Scientist: The target is the immunity protein Imm1 from Bacillota, and the site is a patch of strands and their neighbouring loops.

Target sequence: MLMHVVSNQGEFDCRSKDEIETIIRQSTQIPYDDIWLSGEYEYPCLTITLNGADACLHYFLNGDGDFWQSVGTCERVVSFVSGNGAPDFTPENAVITLDQAIQCMRLFFDTLQRPDCIAWRSM

Starting nanobody: EVQLVESGGGLVQPGRSLTLSCAASGFPIILYDGGWYRQAPGKQRELVAAIRFNSLTYADSVKGRFTISRDNAKNSIYLQMNSLRPEDTALYYCAAYDLRRKTQYWGQGTQVTVSS

A model of the two together, with the target as the first chain:
Amino acid sequence: MLMHVVSNQGEFDCRSKDEIETIIRQSTQIPYDDIWLSGEYEYPCLTITLNGADACLHYFLNGDGDFWQSVGTCERVVSFVSGNGAPDFTPENAVITLDQAIQCMRLFFDTLQRPDCIAWRSM
Amino acid sequence: EVQLVESGGGLVQPGRSLTLSCAASGFPIILYDGGWYRQAPGKQRELVAAIRFNSLTYADSVKGRFTISRDNAKNSIYLQMNSLRPEDTALYYCAAYDLRRKTQYWGQGTQVTVSS
Repeated sequence: MLMHVVSNQGEFDCRSKDEIETIIRQSTQIPYDDIWLSGEYEYPCLTITLNGADACLHYFLNGDGDFWQSVGTCERVVSFVSGNGAPDFTPENAVITLDQAIQCMRLFFDTLQRPDCIAWRSM
Repeated sequence: EVQLVESGGGLVQPGRSLTLSCAASGFPIILYDGGWYRQAPGKQRELVAAIRFNSLTYADSVKGRFTISRDNAKNSIYLQMNSLRPEDTALYYCAAYDLRRKTQYWGQGTQVTVSS
């Protein structure tokens, strides 16, 4: 499968989960990232918003407003930088670990379905 | 075609309230960072309030007095402005930012004037 990846590091067409994992791990070393993953079509897509090793994920089924946000397992509050100069994004109870984000990416790569390795909140 | 149309501005006395509305067309507003900005004469445009998914942000000067909200069914965002002060006088702009395409859209603005 060819997966389209848009990151602050660049735009990539990846043929393996390992390529995508490398991009995600490299993005923990830059000030912020908002990584967009999709297959052949724009939707469904998975997004991984990063501040270091802290992640907030969204799964968009379509462009019509059917989407879900990750549910965190702790009360840690993390602000995520917006790349457009807009205010920082500080979601409530939505932060997951880098390892959870990578596990979600790997399931999404295989199925294009909303990954079931974490809890999700319908938006 | 993406369009944002503001309404609800006007002349009000200090201490009163106004509700600004922004109707979006051409896209689902929930997929965008939504916000309200304002610009007083001779000043730079400044953020008033923003909404991204379920996260809300306010400028310090309006916290506790202003509330941003979104109605997905009406594809609209709102700014409830309470306890208005003369320094809130400005042209208020609705804004939407497409997160994937990195494109900012602006409305034409609605004037709010707070004076005796």

Colleague: Every structure and outcome here is computed, with no experimental confirmation. Each mutant is compared with the parent sequence, the best design so far, and only improvements carry forward.

Scientist: So if I introduce Ser55Asp, Tyr97Phe and Arg100Gly into the binder, does binding go down?

Colleague: Yes, predicted binding drops sharply, leaving no reliable pose. In CDR3, Arg100 lies against target Trp36, hydrogen-bonds to Ser38 and pairs with Glu42. Glycine has no side chain for this, though the other replacements may contribute.

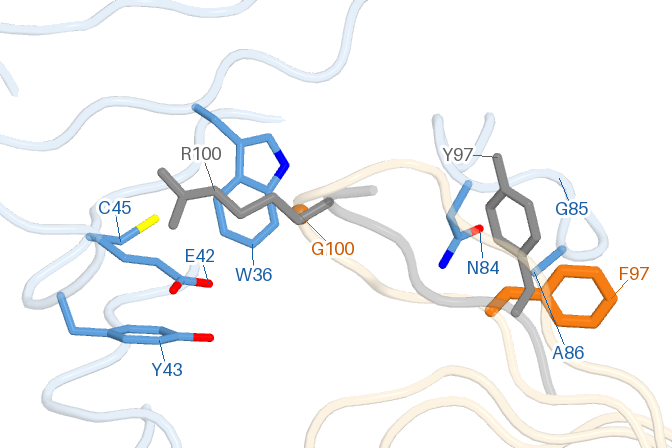
Arg100Gly and Tyr97Phe near target Trp36, Glu42 and Asn84, with old side chains gray, new ones orange and target residues blue. Each close-up shows one of several predicted models, with close polar atoms joined by dashes; a bond that most other predictions lack is treated as absent in the text.

Scientist: How would you categorise Leu31Val, Arg52Thr and Ser55His?

Colleague: Strongly affinity-reducing, as modelled, with placement uncertain. In CDR2, Arg52 forms a salt bridge with target Asp34, which threonine cannot do, but the three effects are inseparable.

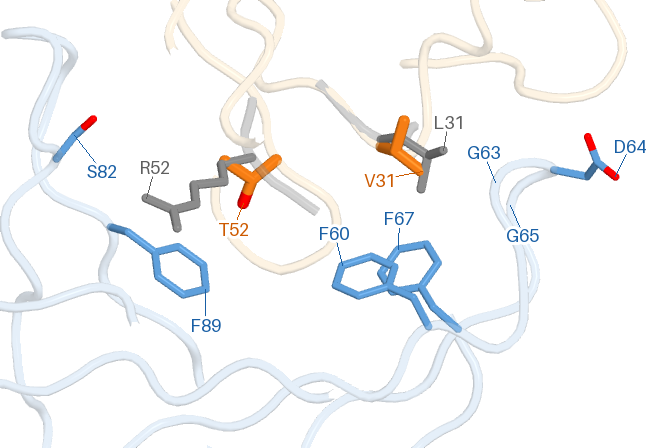
Leu31Val and Arg52Thr, overlaid on the parent pose near target Phe60 and Phe89.

Scientist: How does Arg52Trp alone affect the bound state?

Colleague: It is predicted to be greatly destabilised, with no dependable pose. Tryptophan might cover target Phe89, as arginine does, but bulk apparently cannot replace a charged, hydrogen-bonding tip.

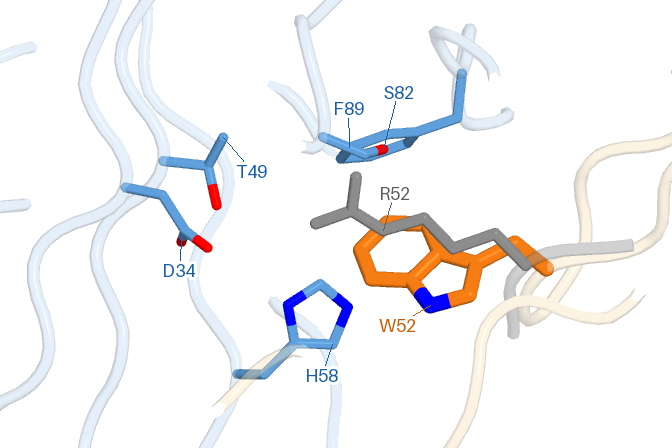
Arg52Trp near target Asp34 and Phe89.

Scientist: True or false: Phe53Leu, Asn54Gly and Tyr97Phe weaken binding.

Colleague: False; predicted binding is about the same. Leu53 keeps target His58 and Phe67 but loses Phe60 and Phe89, while Gly54 only grazes target Met123. Phe97 retains target Asn84. A new hydrogen bond from Arg52 to target Ser82 may compensate.

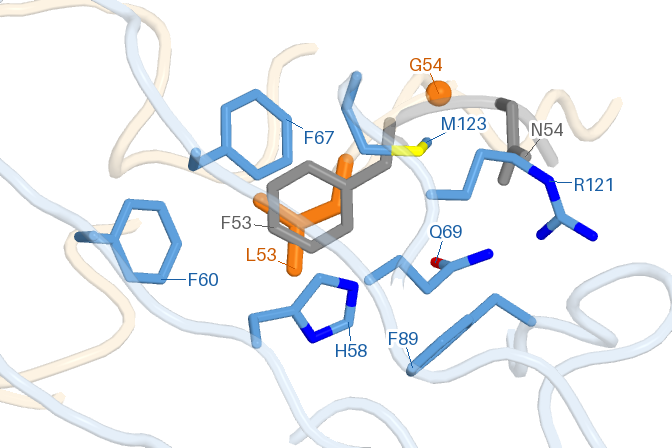
Phe53Leu and Asn54Gly near target His58, Phe67 and Met123.

Scientist: If I introduce Arg52Phe, Leu99Met and Lys102Ser, does binding fall?

Colleague: Yes, steeply in the prediction, and no clear pose emerges. Losing arginine again is a plausible cause, although Leu99, which rests on target Trp36, also changes.

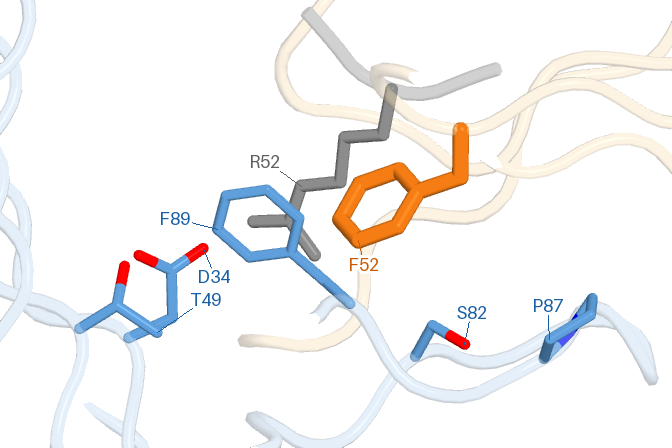
Arg52Phe near target Asp34 and Phe89.

Scientist: Categorise Phe53Pro, Asn54Pro and Tyr97Ser.

Colleague: Heavily affinity-reducing in the model, without a trustworthy pose. The binder loses rings contacting the target's aromatic patch and Asn84, and consecutive prolines may distort CDR2.

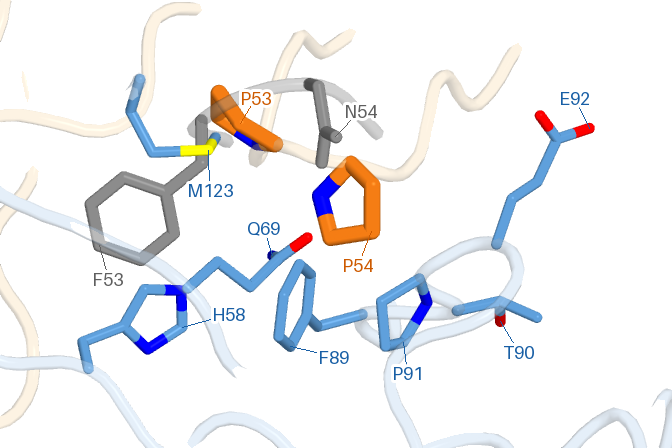
Phe53Pro and Asn54Pro, overlaid on the parent pose near target His58 and Met123.

Scientist: What do Leu31Tyr and Gln104Trp do to the bound state?

Colleague: The modelled complex is greatly stabilised, so both carry forward. In CDR1, Tyr31 keeps leucine's contacts with target Phe60 and Gly63, reaches Tyr43 and Phe67, and hydrogen-bonds to the backbone of Asn62, Gly65 and Asp66. In CDR3, Trp104 meets target Ala86, whereas glutamine merely brushes Asn84. Either replacement could supply the gain.

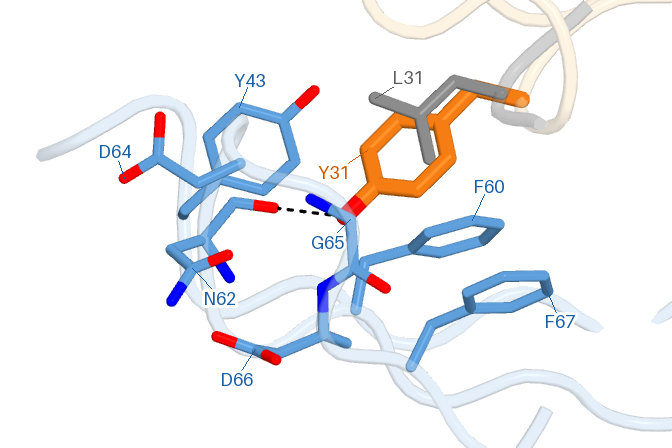
Leu31Tyr near target Tyr43, Phe60 and Asn62.

Scientist: True or false: with Pro28Leu, Phe53Tyr and Asn54Asp, it binds less well.

Colleague: False; it is predicted to bind better, and all three join the parent sequence. Leu28 keeps target Asp64 but loses Gly63, and Tyr53 preserves the aromatic contacts. Asp54 adds a salt bridge to target Arg121, a possible source of the improvement.

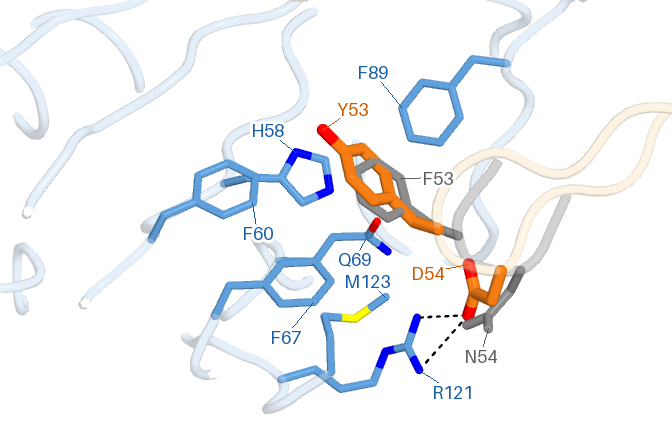
Phe53Tyr and Asn54Asp near target Phe67 and Arg121.

Scientist: So if I introduce Arg52Met, does binding go down?

Colleague: Yes, computed binding plunges, and the pose is unresolved. Methionine is long and flexible but cannot reproduce arginine's bonds to target Tyr32 and Asp34, suggesting that the polar tip matters.

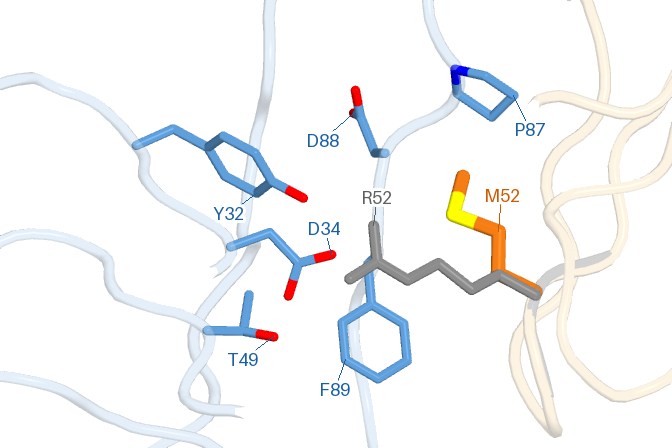
Arg52Met, overlaid on the parent pose near target Tyr32 and Asp34.

Scientist: Categorise Ala50Leu, Arg52Lys and Asp54Ile.

Colleague: Severely affinity-reducing, by prediction, with no settled pose. Lysine keeps the charge but lacks arginine's hydrogen-bonding geometry. However, Ile54 cannot pair with target Arg121, and Leu50 might crowd target Pro87, so the cause stays open.

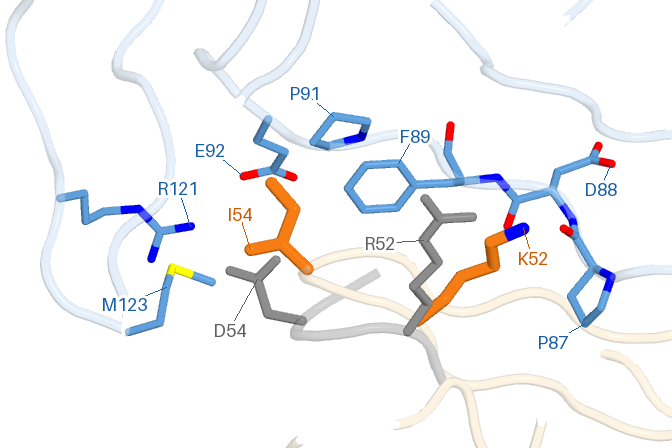
Arg52Lys and Asp54Ile, overlaid on the parent pose near target Phe89 and Arg121.

Scientist: How would you characterise the impact of Tyr53Leu, Ser55Ala and Leu99Ile?

Colleague: The computed bound state is much less stable. Leu53 trades target Phe60 for Met123, Ala55 loses serine's hydrogen bond to the target's Thr90 backbone, and Ile99 shifts from target Trp36 to Asp34. Leu53 is tolerated in an earlier mutant, so the others may matter more.

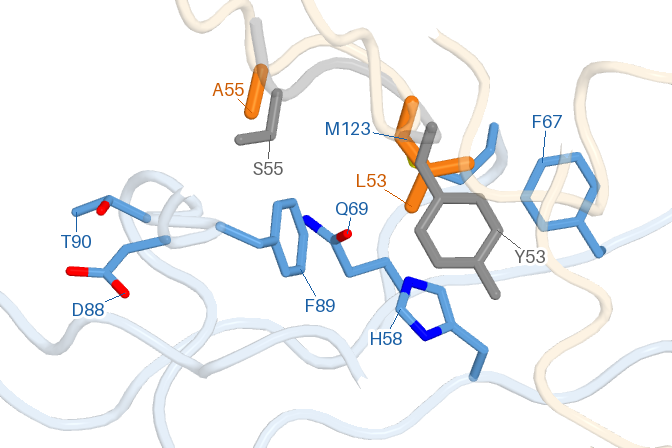
Tyr53Leu and Ser55Ala near target Phe67, Phe89 and Thr90.

Scientist: True or false: Tyr31Gln with Arg52Tyr weakens binding.

Colleague: True, predicted binding is far weaker, and placement is unreliable. Glutamine removes the ring lying against target Tyr43 and Phe60, though losing Arg52 could suffice.

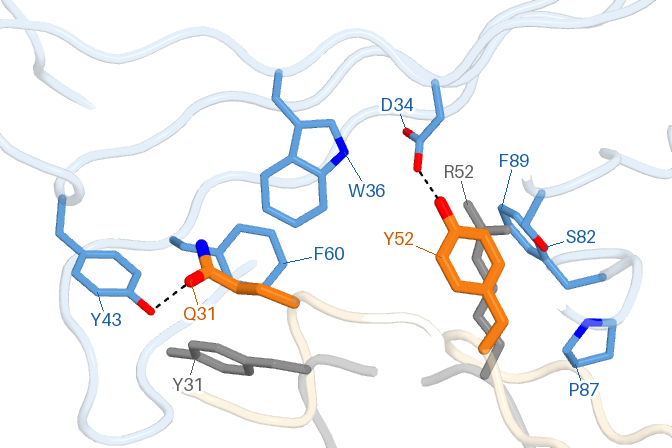
Tyr31Gln and Arg52Tyr near target Asp34, Tyr43 and Phe60.

Scientist: If I introduce Tyr31Leu and Lys102Arg, does binding drop?

Colleague: No, it is expected to hold roughly steady, so the parent sequence stays. Leu31 gives up tyrosine's backbone hydrogen bonds. Arg102 keeps target Asn8, adding a hydrogen bond to Ser7's backbone and a salt bridge with Asp33. Gains and losses may cancel.

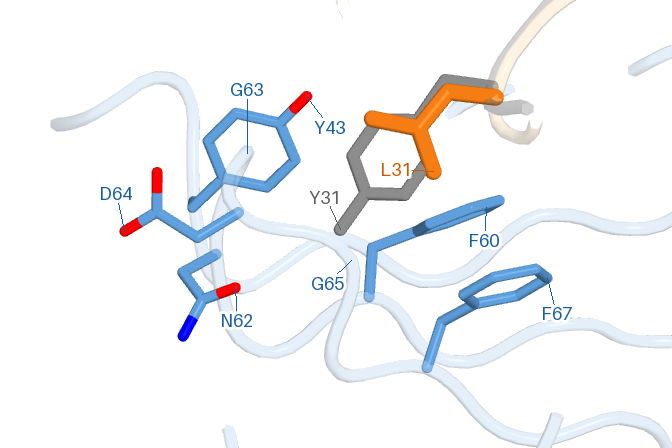
Tyr31Leu near target Phe60, Gly63 and Phe67.

Scientist: Categorise Ser55Arg.

Colleague: Strongly affinity-reducing in the prediction, with no convincing pose. Serine sits against target Phe89 and the Thr90 backbone, where a long, charged side chain probably fits poorly.

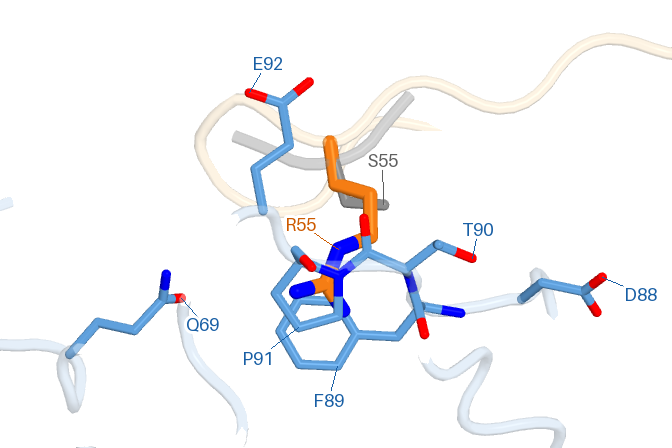
Ser55Arg, overlaid on the parent pose near target Phe89 and Thr90.

Scientist: How do Tyr53Ser and Asp54Gln affect the bound state?

Colleague: The modelled complex is severely destabilised, and its arrangement uncertain. Serine is probably too small to span target His58, Phe60, Phe67 and Phe89, and glutamine lacks the charge for target Arg121.

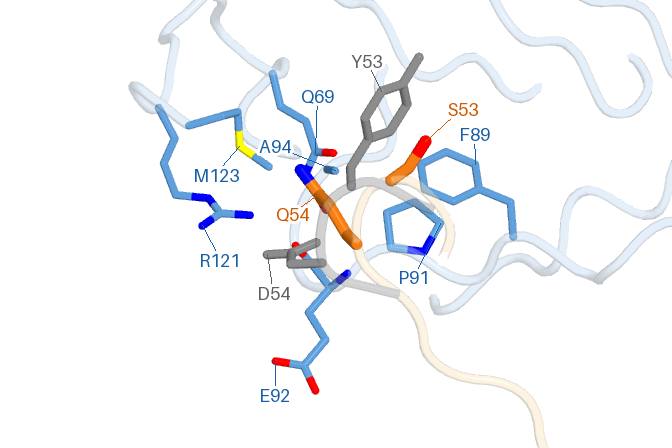
Tyr53Ser and Asp54Gln, overlaid on the parent pose near target Phe89 and Arg121.

Scientist: True or false: with Ala50Trp, Ser55His and Leu99Val, it binds less well.

Colleague: True, predicted binding is weaker. Trp50 still meets target Pro87, but His55 loses the hydrogen bond to target Thr90, and Val99 leaves target Trp36 for Asp34. Contacts also shift elsewhere, obscuring the cause.

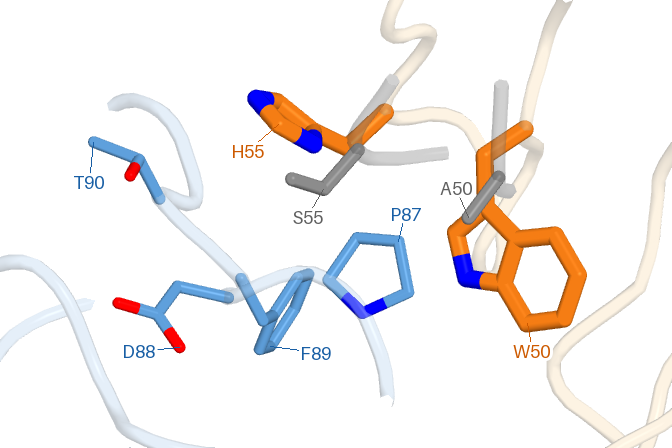
Ser55His and Ala50Trp near target Pro87, Phe89 and Thr90.

Scientist: So if I introduce Tyr53Ser, Ser55Thr and Arg100Thr, does binding go down?

Colleague: Yes, computed binding falls sharply, leaving no credible pose. Both the Tyr53 ring and Arg100's reach to target Trp36 and Glu42 disappear, so this says little about Thr55.

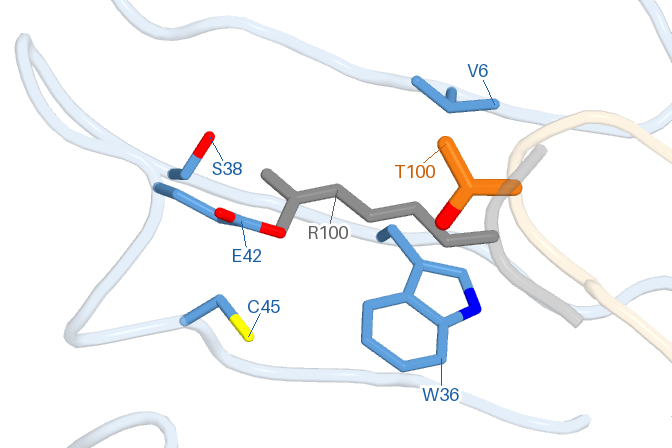
Arg100Thr, overlaid on the parent pose near target Trp36, Ser38 and Glu42.

Scientist: Categorise Ser55Val.

Colleague: Affinity-enhancing, as predicted, and it is kept. Valine forfeits serine's hydrogen bond but nestles against target Phe89, Thr90 and Pro91, suggesting that compact hydrophobic packing outweighs the loss. Framework Leu47 also gains contact with target Pro87, and Trp104 hydrogen-bonds to the target's Asn84 backbone.

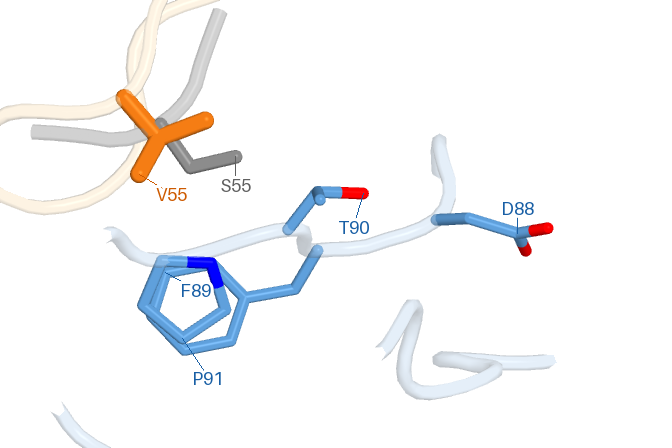
Ser55Val near target Phe89, Thr90 and Pro91.

Scientist: Which design is best overall?

Colleague: The one combining Pro28Leu, Leu31Tyr, Phe53Tyr, Asn54Asp, Ser55Val and Gln104Trp. Its interface is confidently modelled, and its predicted binding far exceeds the start's.

Final sequence: EVQLVESGGGLVQPGRSLTLSCAASGFLIIYYDGGWYRQAPGKQRELVAAIRYDVLTYADSVKGRFTISRDNAKNSIYLQMNSLRPEDTALYYCAAYDLRRKTWYWGQGTQVTVSS

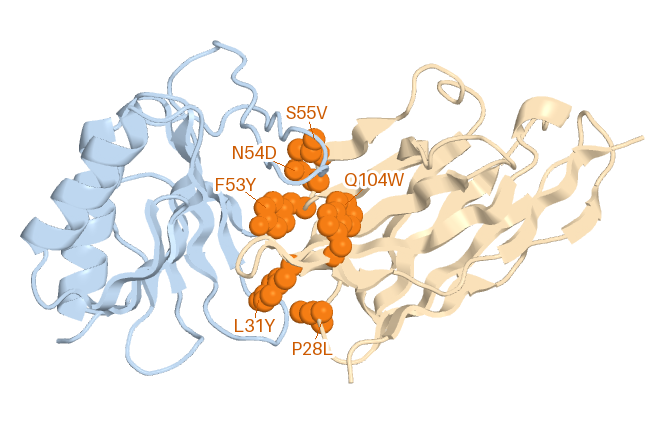
The final complex, with the target pale blue, the binder pale orange and side chains differing from the start as orange spheres.

Scientist: What does this target want from a binder?

Colleague: The predictions favour a CDR2 built around Arg52, which meets target Phe89 and nearby polar groups: Asp34 initially, Ser82 in the final model. Beside it, they favour a ring at 53 for the aromatic patch, though leucine can be tolerated, an acid at 54 facing target Arg121, and compact valine at 55. Tyr31 suits the target's exposed loop backbone, Arg100 spans target Trp36 and Glu42, and Trp104 covers target Ala86.

They argue against replacing Arg52 or putting arginine at 55. Less certainly, because these come only in combinations, they disfavour serine or proline at 53 and short side chains at 100.